Side-chain changes in a nanobody against a Thermoprotei metal-binding protein

The target is a metal-binding protein from Thermoprotei: MQKWVQKMVRSARQYYKLCPYFDKKTLQCFLKLGGKCDRDGRFDTCHVFVEFLQSKYVEYKSKKRVLPMDFLDVTV

The starting nanobody, numbered sequentially like the target, is: QLQLVESGGGLVQAGGSLRLSCTASGSAFMMGWFRQGPGKEREFVAYITTGTGTAYYADSVKGRFTISRDNAKNTLYLQMNSLKSEDTAVYYCAALSLDDVKKKVWGKGTRVTVSS

The two are predicted to dock like this:
Amino acid sequence: MQKWVQKMVRSARQYYKLCPYFDKKTLQCFLKLGGKCDRDGRFDTCHVFVEFLQSKYVEYKSKKRVLPMDFLDVTV
Amino acid sequence: QLQLVESGGGLVQAGGSLRLSCTASGSAFMMGWFRQGPGKEREFVAYITTGTGTAYYADSVKGRFTISRDNAKNTLYLQMNSLKSEDTAVYYCAALSLDDVKKKVWGKGTRVTVSS
């Protein structure tokens, strides 16, 4: 797992008990095109959440943007 | 901005096969197919992650449909085999832009009719 992605997972845990992309009412995940979350809202080892962060990392590097140091600064 | 264009719909006999395509005009995090049958609500069919290529399917299509992606062409495919009359629907491509993953981007749809 990329070091920045690990940092963002740790950062997100400081703000969220449940995955910020999990809809508790519908049990759906925004990151799965509205598919159901199969982790009951846990995101720290969720492959979909990690893959989203990895995709953001690649995007930031390809656009030569400064990597955010805090999850709240990651563009949704 | 991300735009999606579907193609490949048509008329096919039950038991037959058809391949749908969806070309994206930008970067997507997640791409997938939904469908809406006559008098029914739009339902999930399949999605694939753009990074690892991990595929997920609705139970009703498992073993019959295969989702895949050609990254070089920025094109999503849905291979539909062993088609049934209940597969008749308008099929929609959907995707997430990394700029706003809470808002799905939709194509215009492509019609599939399965005759018995």
């Amino acid at each position: 797992m990329q070091k920045w992605v690990q940092k963002m997972v740790r950062s997100a845990r400081q703000y969220y008990k449940l995955c910020p992309y999990f809809d508790k009412k519908t049990l759906q995940c925004f990151l799965k095109l509205g598919g159901k979350c199969d982790r009951d809202g846990r995101f720290d080892t969720c492959h979909v959440f990690v893959e989203f962060l990895q995709s953001k990392y690649v995007e930031y590097k390809s656009k030569k943007r400064v990597l955010p140091m805090d999850f709240l600064d990651v563009t949704v | 901005q991300l735009q999606l264009v579907e193609s490949g719909g048509g008329l096919v006999q039950a038991g037959g096969s058809l391949r749908l395509s969806c070309t994206a005009s930008g970067s997507a995090f997640m791409m997938g197919w939904f469908r809406q049958g006559p008098g029914k609500e739009r339902e999930f069919v399949a999605y694939i992650t753009t990074g690892t290529g991990t595929a997920y399917y609705a139970d009703s299509v498992k073993g019959r449909f295969t989702i895949s992606r050609d990254n070089a062409k920025n094109t999503l495919y849905l291979q539909m085999n062993s088609l049934k009359s209940e597969d008749t629907a308008v099929y929609y491509c959907a995707a997430l832009s990394l700029d706003d993953v809470k808002k799905k981007v939709w194509g215009k749809g492509t019609r599939v009719t399965v005759s018995s």

All structures and effects described here come from computation, and none from experiment.

The first candidate is T50V/K102R. Its predicted effect on binding is neutral, so the starting design remains the running best. Binder position 50 makes no lasting contact with either side chain. Lys102 lies against the target's Tyr21 and Phe30, whereas arginine keeps Tyr21 and trades Phe30 for a hydrogen bond to the Pro20 backbone, perhaps an even exchange.

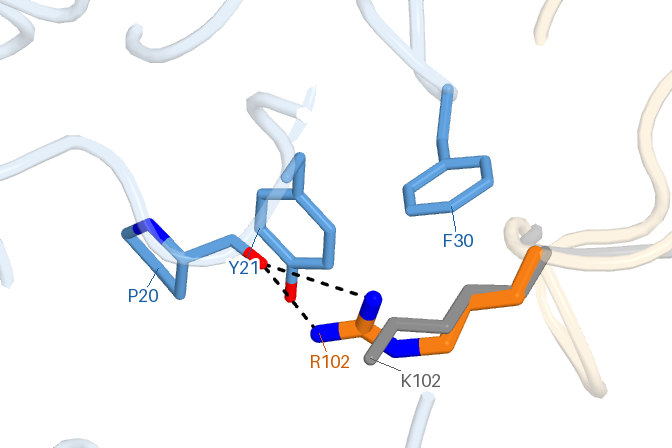
K102R beside target Pro20, Tyr21 and Phe30, with the old side chain gray, the new one orange and target residues blue. In every panel, a dashed line is a polar contact in that particular model; a bond that most other predictions lack is treated as absent in the text.

The modelled outcome of F29N/D100L/K104E is a large loss of binding, with no reliable placement on the target. In the running best, Phe29 rests on target Leu31, Glu51 and Phe52, Lys104 lies on target Leu33, and Asp100 is peripheral. Small, polar asparagine and negatively charged glutamate probably suit these largely nonpolar contacts poorly.

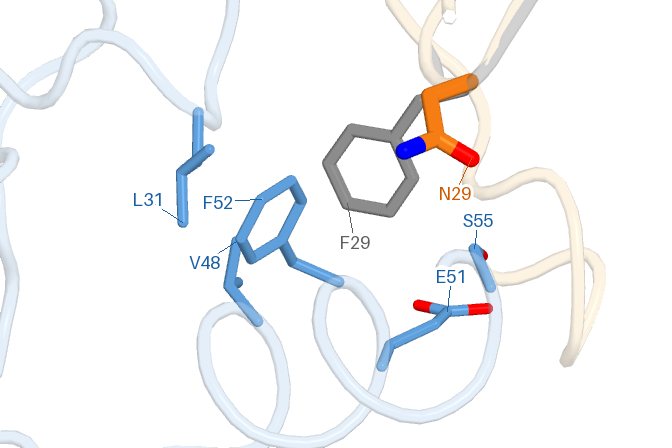
F29N near target Leu31, Glu51 and Phe52.

Within the binder, T49S/L98I/V101L sharply decreases predicted affinity and leaves the binding mode uncertain. Beforehand, Thr49 hydrogen-bonds to target Glu51, Leu98 lies along the target helix from Phe52 to Glu59, and Val101 meets target Tyr21, Leu31 and Phe52. All three changes are conservative, which suggests that shape matters here as well as polarity.

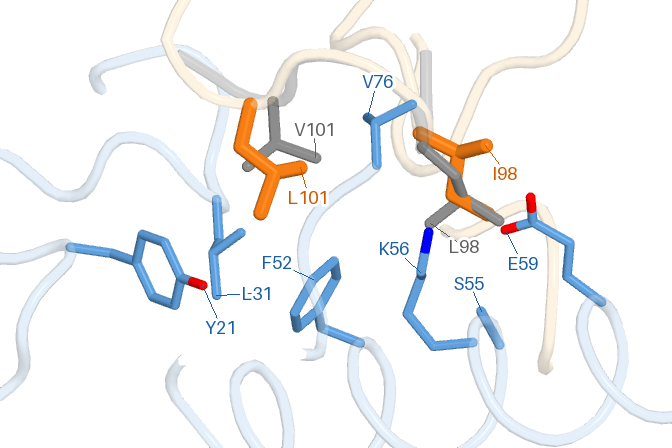
L98I and V101L among target Tyr21, Leu31, Phe52 and Lys56.

For engagement of the target, F29L/T52L/K102V brings a large computed loss and no dependable complex. It removes the binder's Phe29 ring, the Thr52 hydroxyl that bonds to target Glu51, and the long Lys102 chain that reaches target Tyr21 and Phe30. Any of these could be responsible.

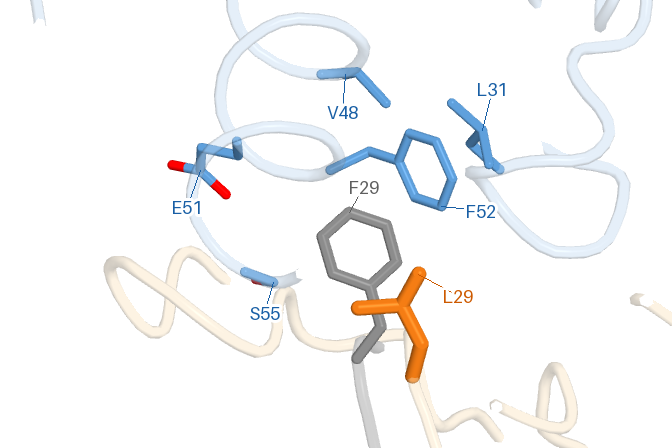
F29L near target Leu31, Glu51 and Phe52.

Next comes F29Y/M30F/D100M: predicted binding worsens greatly, and no convincing arrangement emerges. Tyrosine adds a hydroxyl where Phe29 meets target Leu31 and Phe52, while phenylalanine puts a rigid ring where flexible Met30 touches target Leu33. Crowding is plausible, although the change at peripheral Asp100 may contribute.

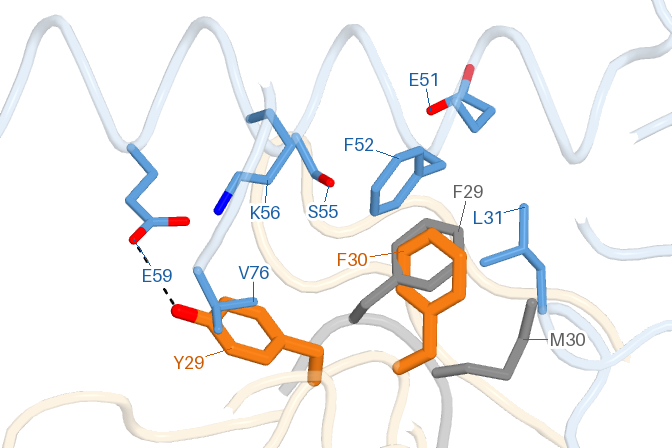
F29Y and M30F with target Leu31, Glu51, Phe52 and Ser55.

The predicted effect of M30I/G51L/K102R on binding is positive, and this candidate becomes the running best. Ile30 keeps methionine's contact with target Leu33 and adds Lys32. Where Gly51 only grazes the target, Leu51 lies against its Glu51 and Gln54. Arg102 bonds to the target's Pro20 backbone, this time retaining both Tyr21 and Phe30. Since K102R also appears in the neutral first candidate, the added aliphatic packing is a likely explanation, though no change is tested alone.

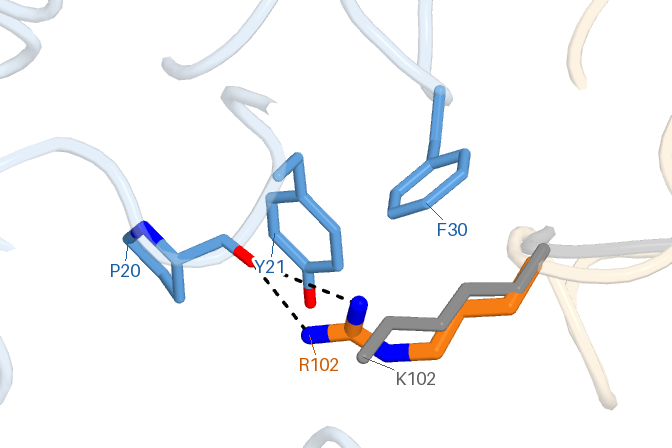
K102R beside target Pro20, Tyr21 and Phe30.

The expected outcome of I30P/L51G/R102L is a large loss of binding. Pro30 touches target Leu31 and Leu33 but loses Lys32, and Gly51 gives up leucine's packing on the target helix. Leu102 reaches the target's Tyr21, Phe30 and Phe52, yet its side chain cannot hydrogen-bond to Pro20. The binder's Phe29, Leu98 and Val101 also lose contacts, suggesting a looser fit overall.

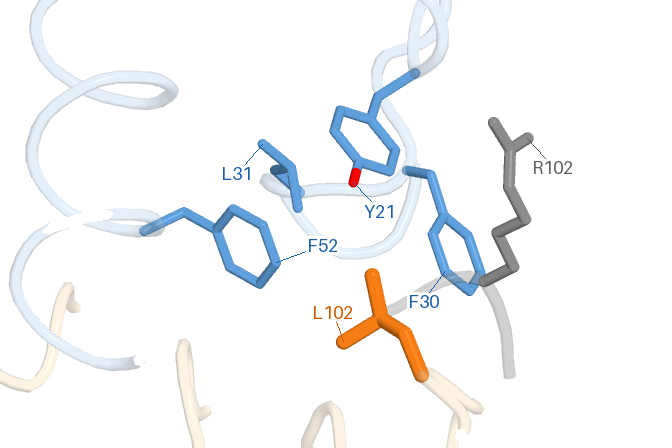
R102L near target Tyr21, Phe30 and Phe52, with the earlier binder superimposed on the new pose.

The I30F/L98Y pair greatly decreases modelled affinity, leaving no trustworthy bound structure. Aromatic rings replace the aliphatic side chains that fit against target Lys32 and Leu33 and along the target helix around Lys56. One or both sites may lack room for a ring.

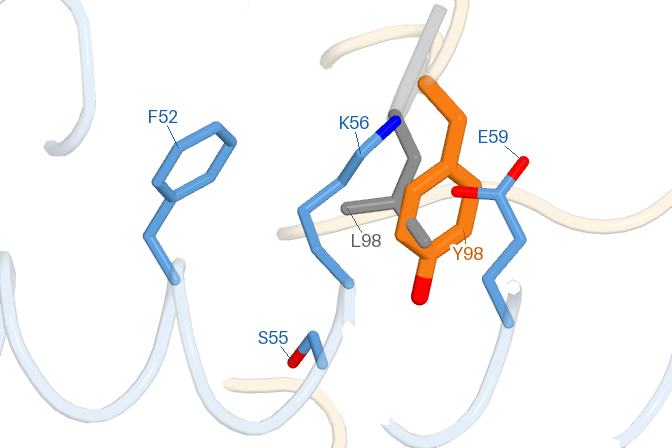
L98Y beside target Phe52, Ser55, Lys56 and Glu59.

The computed outcome of D100R/V101P for engagement of the target is an improvement, and both changes join the running best. Pro101 keeps valine's contacts with target Tyr21 and Phe52 and exchanges Leu31 for Val76. Neither aspartate nor arginine at binder position 100 holds a steady contact. Proline often sits well against aromatic rings and may stiffen the loop, but an effect of the charge reversal cannot be excluded.

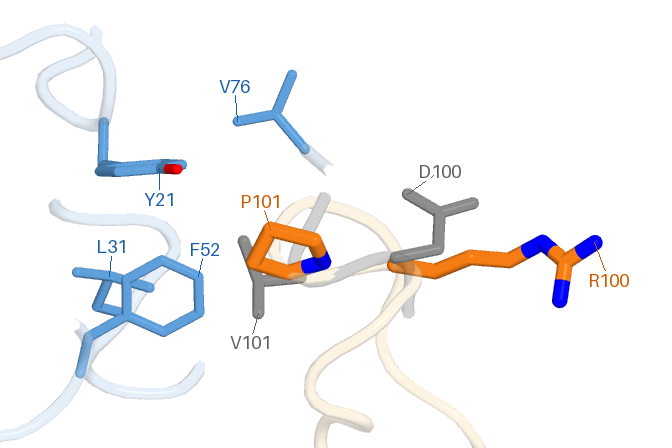
V101P and D100R with target Tyr21, Leu31, Phe52 and Val76.

Consider Y47Q/T52K/L96M: predicted binding worsens. Gln47 replaces tyrosine's packing on target Lys32 with hydrogen bonds to the backbone of Leu33 and Gly34. Lys52 loses threonine's side-chain bond to target Glu51 and bonds to Gln54. Met96 adds target Lys32 to leucine's contacts, while the binder's Ile30 loses it. The new, flexible contacts may be worth less than those they displace.

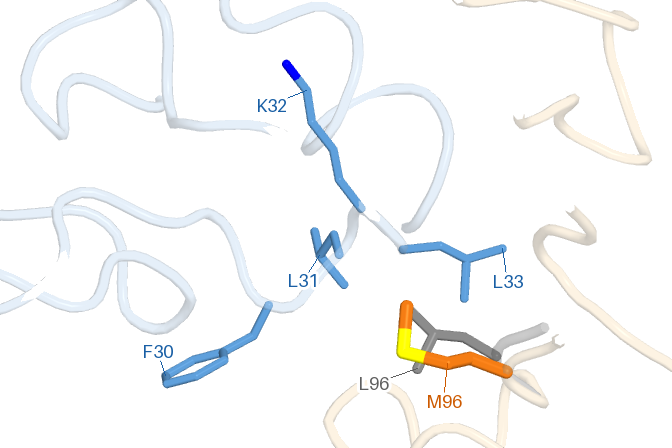
L96M beside target Phe30, Leu31, Lys32 and Leu33.

The modelled effect of I30W/T52H/R102I is strongly negative, and the binder finds no clear position. Tryptophan is probably too bulky for the site of Ile30 beside target Lys32 and Leu33. The other changes remove the hydroxyl that bonds to target Glu51 and the arginine that bonds to target Pro20.

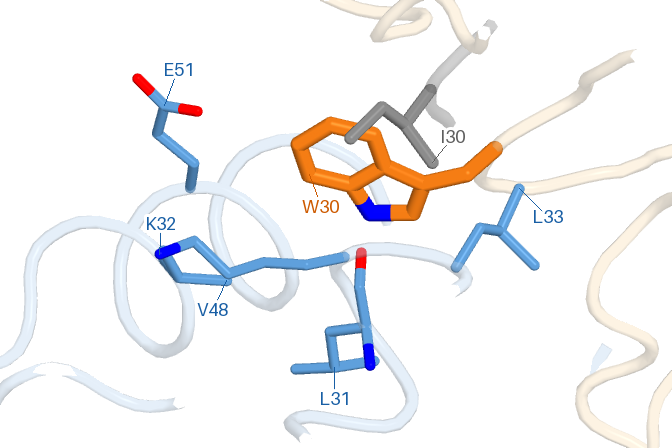
I30W near target Leu31, Lys32 and Leu33.

The predicted outcome of L98I/D99N is no real change in binding, and neither change is kept. Ile98 still touches target Phe52, Lys56 and Glu59, but loses Ser55 and the backbone hydrogen bond to Lys56. Asp99 forms a salt bridge with target Lys56 while lying near the like-charged Glu59, and asparagine hydrogen-bonds to both. Relief of that repulsion may offset the losses.

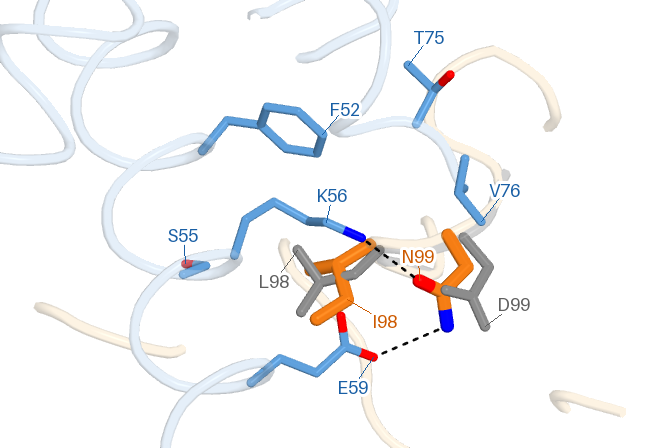
L98I and D99N beside target Phe52, Lys56 and Glu59.

Within the binder, I30M/T49H/D99H decreases expected affinity. Met30 loses target Lys32, and His99 gives up the salt bridge to target Lys56. His49 bonds to the target's Ser55 and Glu51 backbone, but the binder's Phe29, Leu51 and Thr52 each lose an interaction with Glu51. Contacts gained elsewhere apparently do not compensate.

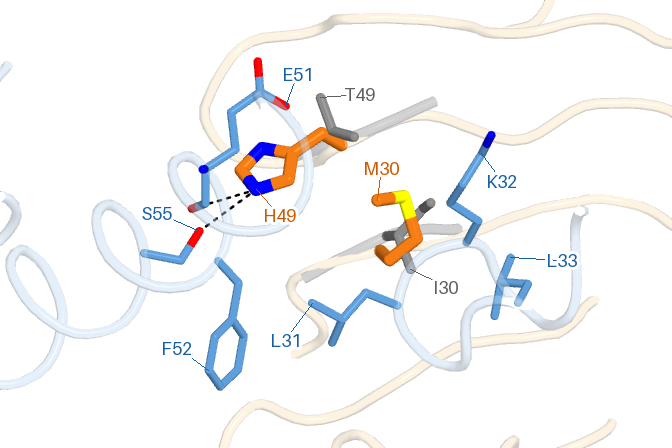
T49H and I30M with target Lys32, Leu33, Glu51 and Ser55.

For engagement of the target, A28T/T49F/T52S yields a predicted improvement and becomes the running best. Phe49 gives up threonine's hydrogen bond to target Glu51 but lies against both Glu51 and Val48. Ser52 preserves both the backbone and side-chain bonds to that glutamate, and binder position 28 still has no stable contact. The binder's Leu51 shifts from target Glu51 to Ser55 and Val58. Broader nonpolar coverage of the helix may explain the gain.

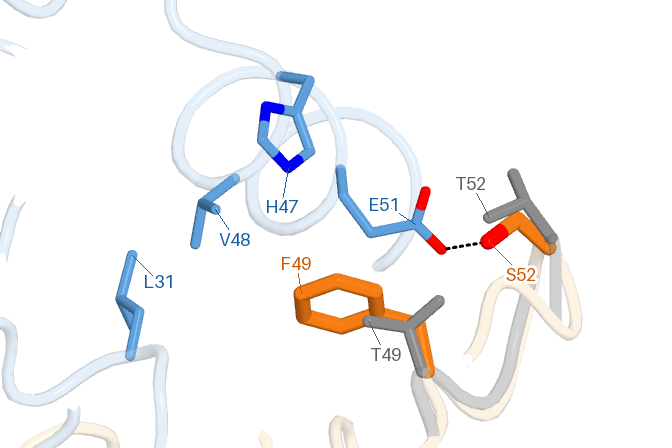
T49F and T52S beside target His47, Val48 and Glu51.

With L51N/S52Y/R102I, computed binding worsens greatly. Asn51 hydrogen-bonds to target Ser55 in place of leucine's packing on Gln54, Ser55 and Val58. Tyr52 touches target Glu51 without serine's hydrogen bonds, and Ile102 leaves target Pro20, Tyr21 and Phe30 for Phe52 and Thr75. Each site seems to lose the chemistry that suits it.

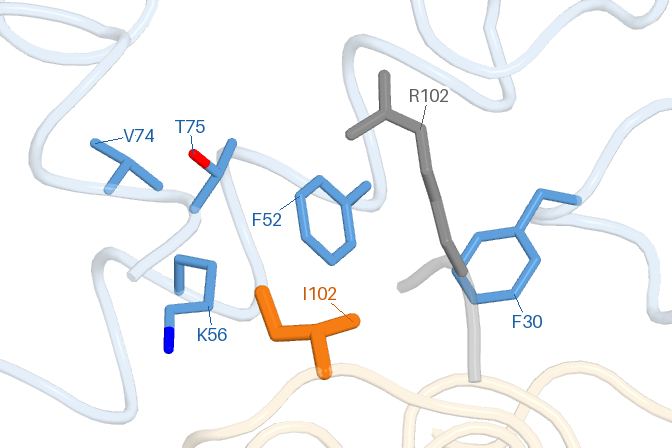
R102I near target Phe30, Phe52 and Thr75, with the earlier binder superimposed on the new pose.

The predicted effect of F29L/I30V/M31L on binding is negative. Where Phe29 spans target Leu31, Glu51, Phe52 and Ser55, leucine reaches only Phe52. Val30 loses target Lys32, and binder residue 31 only brushes the target in either form. The smaller side chains at 29 and 30 probably leave the interface underfilled.

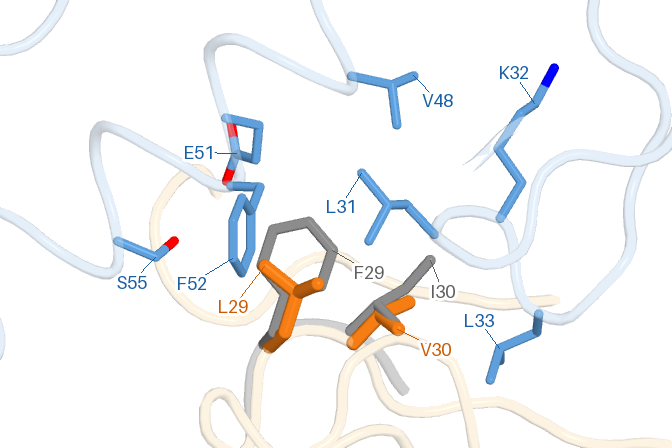
F29L and I30V with target Leu31, Lys32, Leu33 and Phe52.

The best design overall carries A28T/M30I/T49F/G51L/T52S/D100R/V101P/K102R and is predicted to bind far better than the start, with a confidently modelled interface: QLQLVESGGGLVQAGGSLRLSCTASGSTFIMGWFRQGPGKEREFVAYIFTLSGTAYYADSVKGRFTISRDNAKNTLYLQMNSLKSEDTAVYYCAALSLDRPRKKVWGKGTRVTVSS

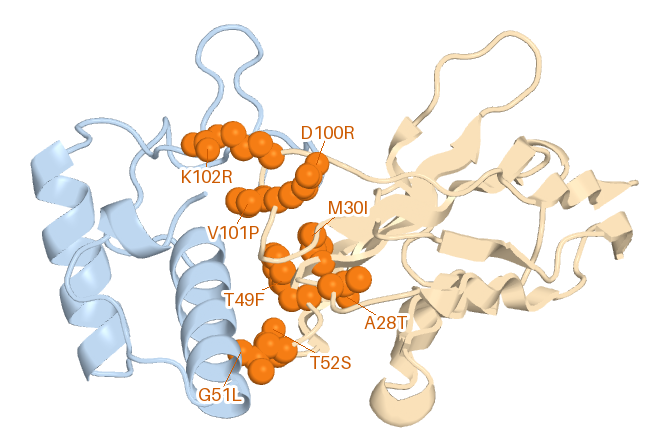
The final complex, with the target pale blue, the binder pale orange and side chains that differ from the start as orange spheres.

Because the changes come in groups, preferences at single positions remain inferences. Along the target helix from His47 to Glu59, the predictions favor nonpolar coverage by the binder's Phe29, Phe49, Leu51 and Leu98, with a small hydroxyl side chain at binder position 52 to bond to target Glu51. Aspartate at binder position 99 pairs with target Lys56, and asparagine is tolerated there alongside Ile98. On the target's loops, the predictions favor the binder's Ile30 and Leu96 around target Leu33, Pro101 against target Tyr21, and Arg102 lying on target Tyr21 and Phe30 while bonding to the Pro20 backbone. They disfavor binders that replace Phe29, put aromatic rings at 30 or 98, lose the small hydroxyl side chain at 52, or place an aliphatic residue at 102.